Interface changes in a nanobody against a DUF4160 protein

The target is a DUF4160 domain-containing protein from Bacteroidota.

Target sequence: MGKILILANYIFLIYGTDIYEKRKHIHVTYTHRGYKRACKFWLEPDITLDLNKKGDFSESELNEIKKLIVEHKEILISQLELFYSNQPVKAIRK

Starting nanobody, numbered sequentially rather than by an antibody scheme: QVQLQESGGGLVQAGGSLRLSCAASGYTGSFDEMGWYRQAPGKEREFVAAINSDGDAAYADSVKGRFTISRDNAKNTVYLQMNSLKPEDTAVYYCAAASIDEDDDNYWGQGTQVTVSS

Modelled complex:
Amino acid sequence: MGKILILANYIFLIYGTDIYEKRKHIHVTYTHRGYKRACKFWLEPDITLDLNKKGDFSESELNEIKKLIVEHKEILISQLELFYSNQPVKAIRK
Amino acid sequence: QVQLQESGGGLVQAGGSLRLSCAASGYTGSFDEMGWYRQAPGKEREFVAAINSDGDAAYADSVKGRFTISRDNAKNTVYLQMNSLKPEDTAVYYCAAASIDEDDDNYWGQGTQVTVSS
Repeated sequence: MGKILILANYIFLIYGTDIYEKRKHIHVTYTHRGYKRACKFWLEPDITLDLNKKGDFSESELNEIKKLIVEHKEILISQLELFYSNQPVKAIRK
Repeated sequence: QVQLQESGGGLVQAGGSLRLSCAASGYTGSFDEMGWYRQAPGKEREFVAAINSDGDAAYADSVKGRFTISRDNAKNTVYLQMNSLKPEDTAVYYCAAASIDEDDDNYWGQGTQVTVSS
């Protein structure tokens, strides 16, 4: 598992077990008072929610997450390139 | 303080087998993912295998079919069964573990040497 970006309570990560999925994607987790919520976004060809992995997020929360992904896309892609090159990744904190 | 300790490395002839173990101490939960990386002299550290808490596993292409990763969640221990070893498998093997409940980086072991002679 590679945590690639941490923004306050949001953790952006990729699982090592996802190495076989070559389509770039990102898992986003949010933990509040022990409750963990997680969703998945595809980054290719466009930034889109995986409809089967919405988590317990509202549509408004998912739209905010999408905005964060768009805003930080260059960091996310750069970190994912390390992952797909079989290199360990280190989280960037903002 | 979480510590990962690898064991089971050594010298083996090509075609042989080794089984690596990595035990975590100082962690009260279970890790979401555990895995193995390796680093040969003069090369970058590279991914070998990973296994999640559900037992799903993934492998680098160079080891697929020869290496098997497994874990014992009750012991916070991960294993790597390495069969049909080649001289190209010679490296220091590092254990890694991660949890989404922590905002820190992955935990790493100190490494165990595997040397495959031809």

All structures and binding effects here are computed predictions, and none has been measured experimentally.

Mutant 1 makes A50R, A57P, Y59V and A98V in the starting nanobody, our initial template. Ala50 rests on target Gly16, Ala57 grazes target Thr17 and Tyr20, the Tyr59 backbone hydrogen-bonds to that same tyrosine, and Ala98 sits against target Met1. Relative to the template, predicted binding deteriorates sharply. No reliable pose emerges. Arginine may not fit where Ala50 sat, but any of the four could be responsible.

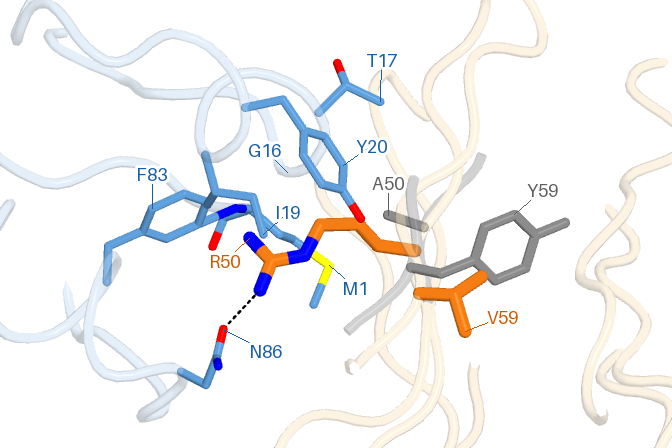
A50R and Y59V near target Gly16, Thr17 and Tyr20, with old side chains gray, new ones orange and target residues blue. Dashes in these pictures mark polar contacts in a single prediction; some don't hold up in repeat predictions, and the text doesn't count them.

Mutant 2 is D104Y in CDR3, where the Asp104 backbone hydrogen-bonds to target Lys3. Computationally, it binds much less favorably than the template. The model cannot place it with confidence. Tyrosine could in principle make the same backbone bond, so I suspect the ring's bulk.

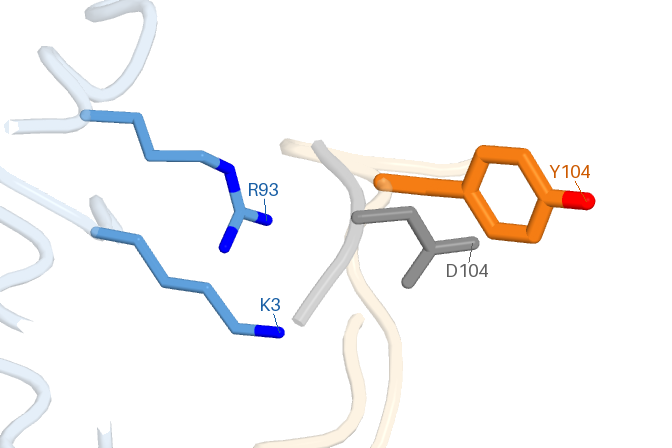
D104Y beside target Lys3 and Arg93.

Mutant 3, D105N, alters a CDR3 aspartate that hydrogen-bonds to the backbone of target Ala91. Checked in silico, it looks like a downgrade. Its pose is uncertain. Asparagine is about the same size, which suggests that the carboxylate's charge or its ability to accept hydrogen bonds matters.

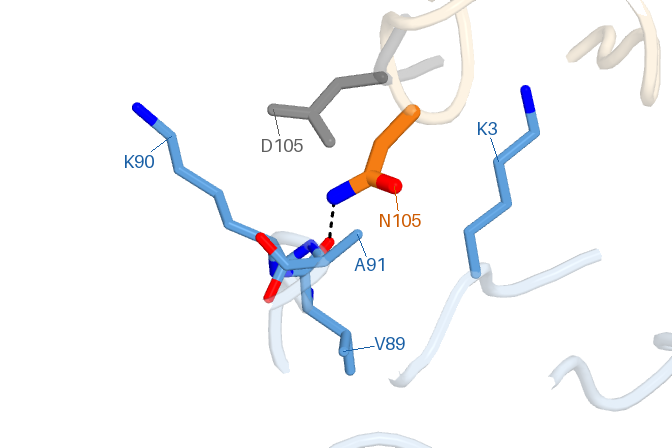
D105N near target Lys3, Lys90 and Ala91.

Mutant 4 combines E33P, A57R, I100H and E102K. Glu33 in CDR1 hydrogen-bonds to the backbone of target Met1, Gly16 and Thr17, while Ala57 is peripheral. Ile100 lies against target Met1, Leu13 and Lys36, and the Glu102 backbone bonds to target Lys3. When binding is modelled, the set hurts badly. There is no dependable pose, though proline cannot reproduce the glutamate's side-chain bonds, which is one plausible cause.

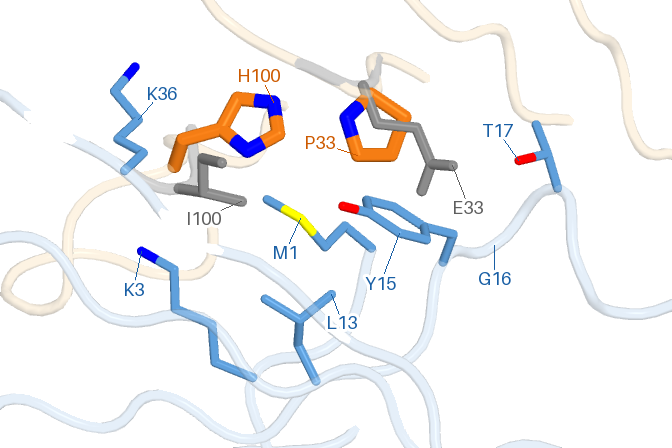
I100H and E33P, laid onto the template's pose, near target Met1, Leu13, Thr17 and Lys36.

Mutant 5 is N52Y, at a CDR2 asparagine that only brushes target Thr17. On a quick computational pass, it seems to hurt binding severely. No clear placement results, and that faint original contact doesn't explain the loss. There may simply be no room for a ring.

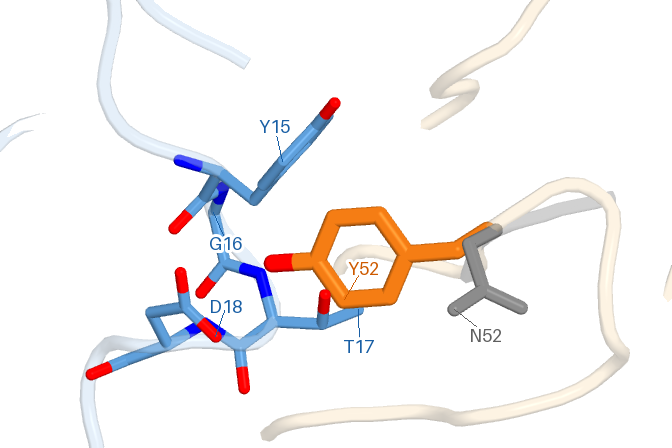
N52Y, overlaid on the template's pose, beside target Tyr15 through Asp18.

Mutant 6 pairs D103N with D105R. Asp103 makes a salt bridge and a backbone hydrogen bond with target Arg93, and Asp105 bonds to target Ala91. Predicted binding deteriorates relative to the template. The Asn103 backbone now bonds to target Lys3, Arg105 hardly reaches target Val89, and framework Phe47 loses its backbone bond to target Asn86. Removing two acids beside a basic stretch of the target is probably costly.

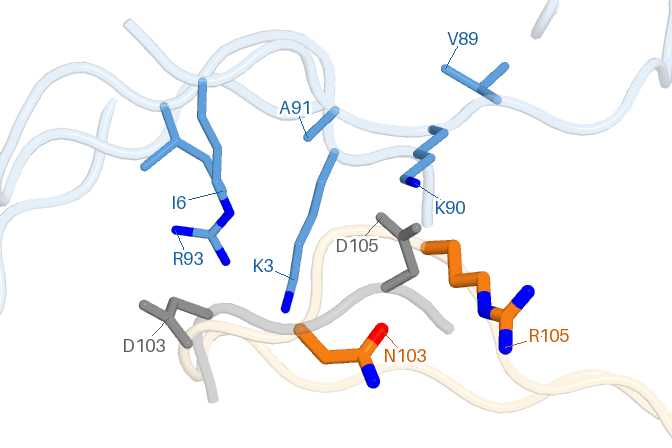
D103N and D105R near target Lys3, Val89, Ala91 and Arg93.

Mutant 7 is E102P, at a CDR3 glutamate that contacts target Lys3 through a backbone hydrogen bond. Computationally, it binds far more favorably than the template. Pro102 nestles against target Ile6 and Ile11, and its backbone bonds to target Arg93. Binder Asp32 gains contact with target Met1, and the framework bond to target Asn86 passes from Phe47 to Arg45. Proline likely suits the hydrophobic isoleucines and may also stiffen the loop. This becomes the template.

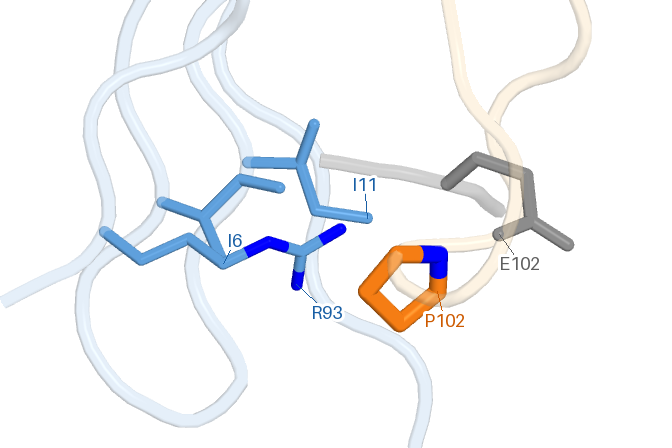
E102P with target Ile6, Ile11 and Arg93, the old binder laid onto the new pose.

Mutant 8 carries D105S and N106Y. In this template Asp105 just skims target Lys3, whereas Asn106 lies against target Gly2 and Lys3 and bonds to the target backbone at Lys3 and Val89. In silico, this looks like a major downgrade. The pose is unresolved. Losing a compact amide that pairs with the target backbone is my guess, though D105S may contribute.

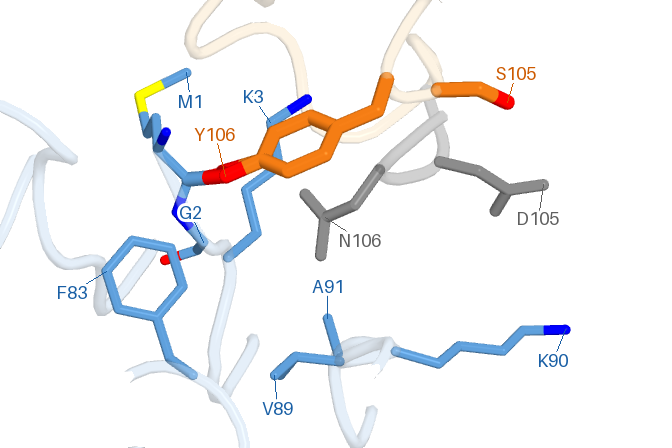
N106Y and D105S near target Gly2, Lys3 and Val89.

Mutant 9 makes D56Y, Y59R, D101Y and D105I. Asp56 lightly touches target Thr17, Asp101 and Asp105 lightly touch target Lys3, and Tyr59 has its backbone bond to target Tyr20. Evaluated in the model, these changes hurt binding greatly. No trustworthy pose is available. Removing three acids while adding arginine could be unfavorable against this target's basic residues.

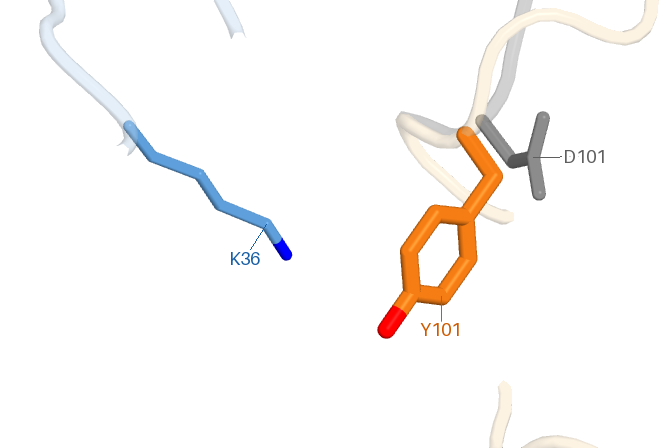
D101Y beside target Lys36.

Mutant 10 is E33I with D103Q. Glu33 holds its hydrogen-bond network with target Met1, Gly16 and Thr17, while Asp103 now only grazes target Arg93. A quick prediction suggests the pair hurts binding heavily. The model settles on no pose. Isoleucine has no polar side-chain atoms to sustain that network, making it the likelier culprit.

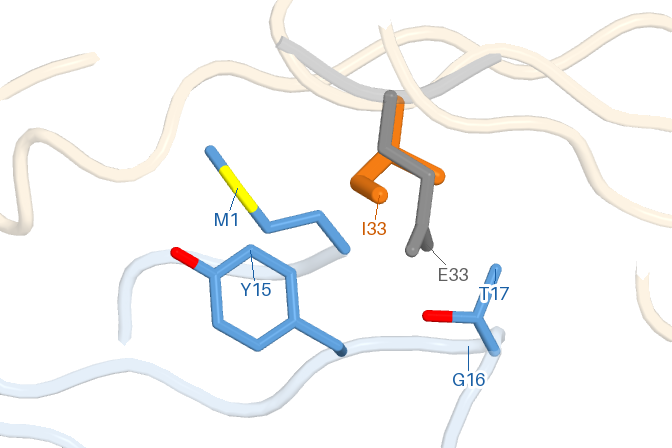
E33I, placed on the template's pose, among target Met1, Tyr15, Gly16 and Thr17.

Mutant 11 brings D56Q, S99D, I100E and N106Y. Asp56 is marginal, Ser99 and Asn106 both hydrogen-bond with target Lys3, and Ile100 rests on target Met1, Leu13 and Lys36. Against the template, computed binding deteriorates steeply. The new contacts cannot be assigned. A charge at position 100 may suit that largely nonpolar patch poorly, and N106Y is again a suspect.

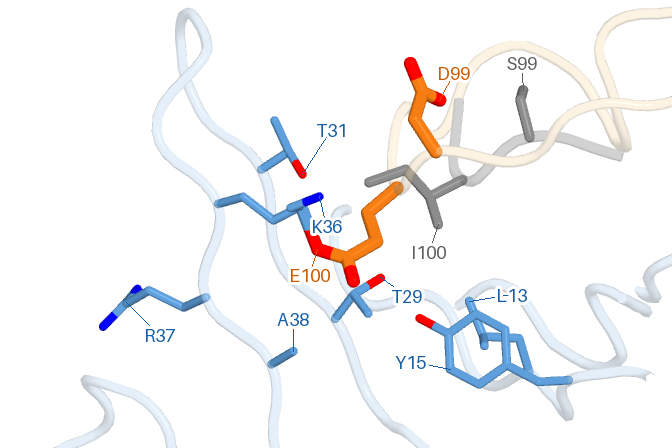
I100E and S99D near target Leu13, Tyr15 and Lys36.

Mutant 12 contains A58Y, D103H, D104K and N106P. Ala58 in CDR2 sits on target Thr17, Asp103 brushes target Arg93, and Asp104 and Asn106 bond to target Lys3. Computationally, it compares very unfavorably with the template. No convincing complex forms. Proline would remove the Asn106 side-chain bonds and tyrosine might crowd target Thr17, but neither effect is isolated.

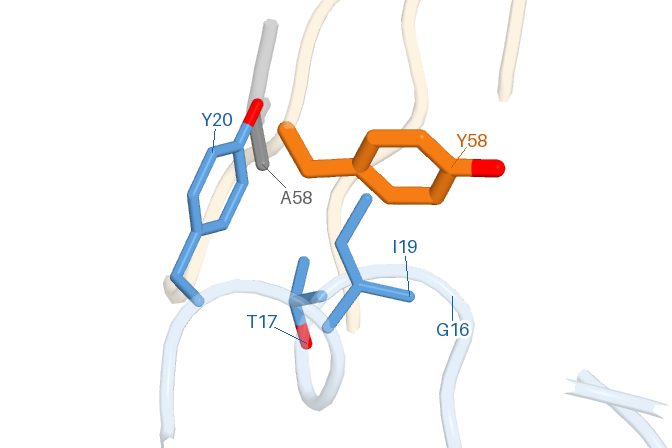
A58Y near target Thr17, Ile19 and Tyr20.

Mutant 13 is I100V with P102L. Ile100 contacts target Met1, Leu13 and Lys36, and Pro102 covers target Ile6 and Ile11. Checked in silico, it looks like a big downgrade. The binder shifts, with Val100 against target Ile11, Leu13 and Lys36 and both new residues bonding through their backbones to target Lys3. Leu102 keeps neither the isoleucine contacts nor the bond to target Arg93, so proline's shape probably matters beyond its hydrophobicity.

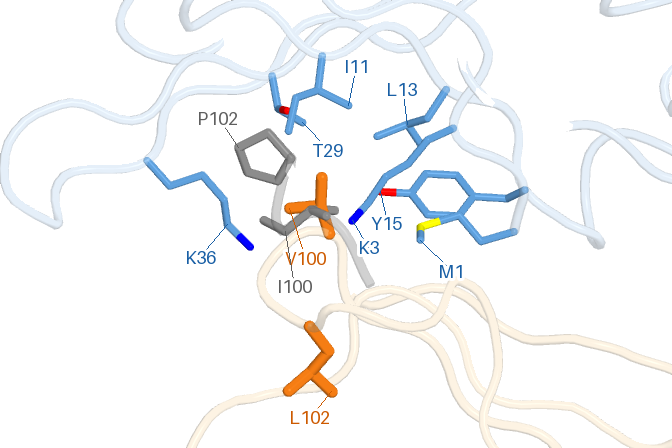
I100V and P102L near target Lys3, Ile11, Leu13 and Lys36.

Mutant 14 makes D103K and D104S. Asp103 is barely in reach of target Arg93, and the Asp104 backbone bonds to target Lys3. When binding is modelled, the pair helps. Lys103 stays peripheral, while Ser104 keeps the backbone bond, adds another to target Arg93 and reaches target Lys3 with its hydroxyl. The contacts point to the small polar serine, although it is never tested alone. Both changes enter the template.

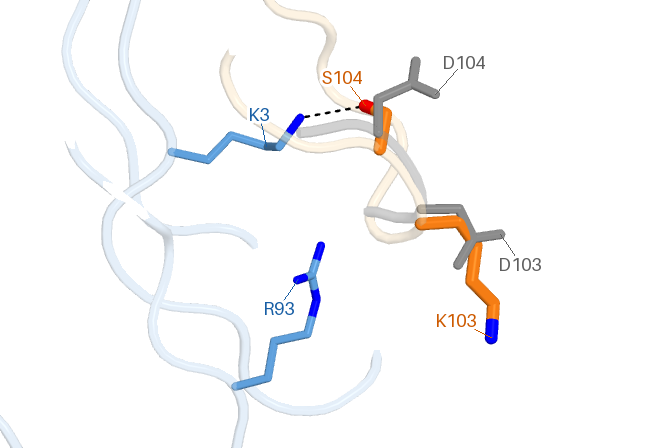
D104S and D103K beside target Lys3 and Arg93.

Mutant 15 combines D56R, A58G, A98L and I100V. Asp56 skims target Thr17 and Ala58 rests on it, Ala98 touches target Met1, and Ile100 now leans only on target Lys36. On a quick computational pass, the set seems to help binding. Leu98 spreads across target Gly2, Lys3 and Tyr15, Val100 meets target Thr29 and Lys36, and Arg56 and Gly58 make only faint contact. Binder Asp32 gains a salt bridge to target Lys36, and binder Tyr37 takes over from Glu33 in bonding to the backbone of target Met1. Leucine may fill space that alanine left empty, but the credit belongs to the group. All four are carried forward.

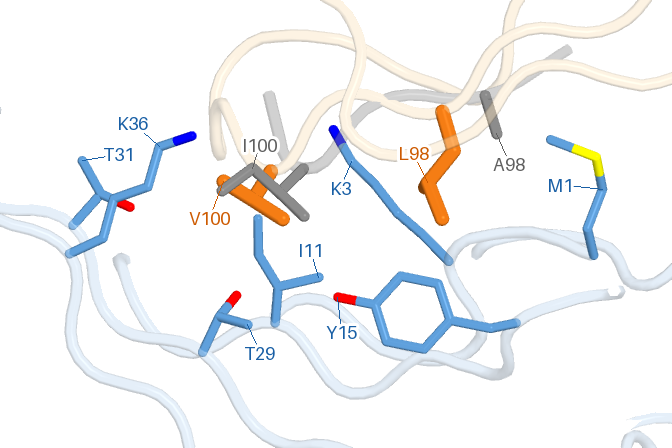
I100V and A98L near target Lys3, Tyr15, Thr29 and Lys36.

Mutant 16 has G35V, R56Y, A57I and N106W. Gly35 grazes target Met1, Arg56 and Ala57 graze target Thr17, and Asn106 lies on target Gly2 and Lys3, bonding to the latter's backbone. Relative to the template, predicted binding deteriorates drastically. The pose is unreliable. Added bulk at positions 35 and 106 could crowd the target's N-terminus.

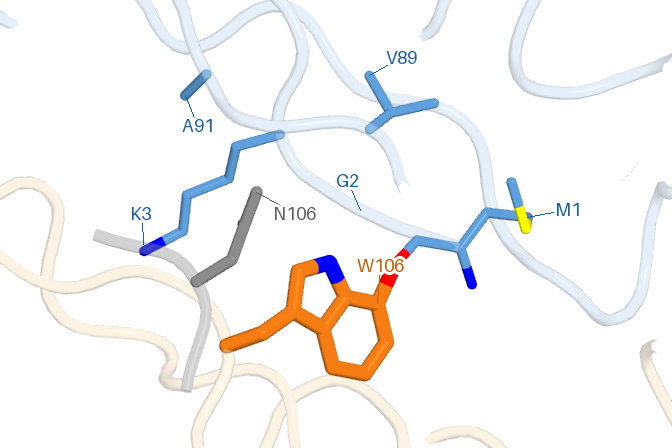
N106W near target Met1, Gly2, Lys3 and Val89.

Mutant 17 makes A96I, D101W, S104W and N106W in CDR3. Ala96 touches target Met1, the other three hydrogen-bond with target Lys3, and Ser104 also bonds to target Arg93. Computationally, it binds far less favorably than the template. In a shifted pose, Ile96 and Trp106 contact target Met1, Trp101 scarcely reaches target Gly34, and Trp104 lands on target Leu13, Thr29, Lys36 and Ala38. The replaced residues' hydrogen bonds vanish, as does the binder's Asp32 salt bridge, and the new packing apparently cannot compensate.

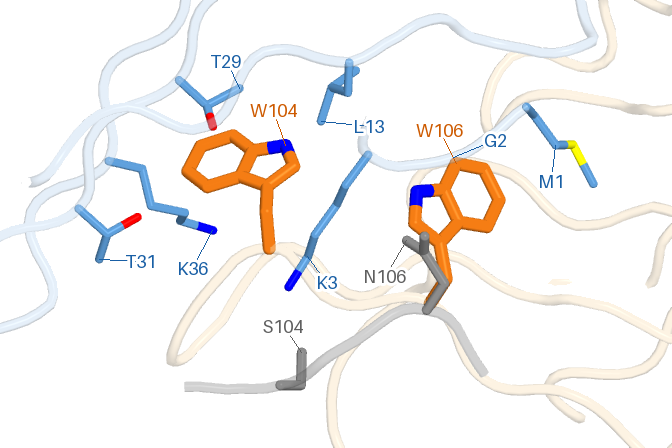
S104W and N106W with target Met1, Lys3, Leu13 and Lys36, the old binder laid onto the new pose.

Mutant 18 pairs E33Q with L98W. Glu33 hydrogen-bonds to target Gly16 and Thr17, and Leu98 covers target Gly2, Lys3 and Tyr15. In silico, it looks like a large downgrade. Gln33 keeps the bond to target Gly16 but loses those to Thr17. Trp98 contacts target Met1, Gly2, Leu13 and Tyr15, while binder Phe47 lets go of target Asn86. A weakened polar anchor, an oversized ring or both may be responsible.

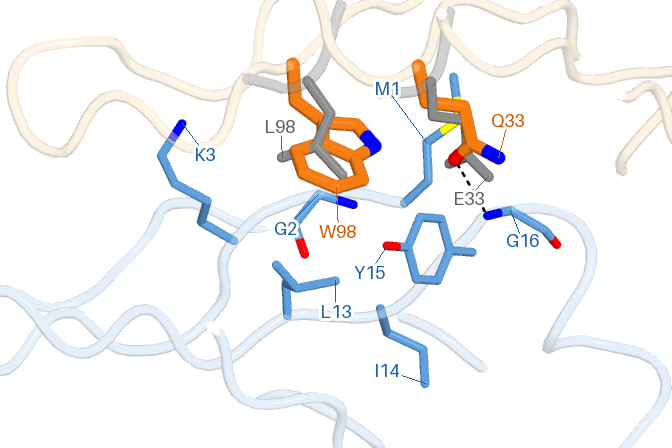
L98W and E33Q near target Met1, Leu13, Tyr15 and Gly16.

The best design overall is mutant 15, which carries D56R, A58G, A98L, I100V, E102P, D103K and D104S. It has a confidently modelled interface and is predicted to bind far better than the starting nanobody.

Final sequence: QVQLQESGGGLVQAGGSLRLSCAASGYTGSFDEMGWYRQAPGKEREFVAAINSDGRAGYADSVKGRFTISRDNAKNTVYLQMNSLKPEDTAVYYCAALSVDPKSDNYWGQGTQVTVSS

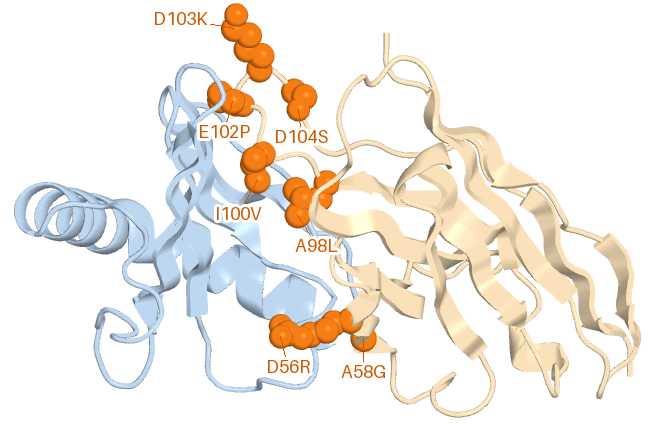
The whole final complex, with the target pale blue, the binder pale orange and side chains that differ from the start as orange spheres.

The predictions favor a CDR3 whose backbone can hydrogen-bond to target Lys3 and Arg93. The clearest preference is proline at binder position 102, against target Ile11. With less certainty, since they were tested in combinations, they favor a small polar serine at 104, asparagine at 106 and moderate aliphatic side chains at 98 and 100. Aspartate is worth keeping at 105, where it ends up in a salt bridge with target Arg93, whereas 103 tolerates lysine once Pro102 is present.

Outside CDR3, the favored binder keeps Glu33 bonded to target Gly16 and Thr17, Asp32 paired with target Lys36, and framework Tyr37, Arg45, Phe47 and Trp108 around target Asn86 and Pro88. The predictions argue against replacing Glu33 or Asn106, and against adding large rings, most clearly at 52 and 104. Every mutant that introduces tyrosine or tryptophan is expected to bind much worse than its template.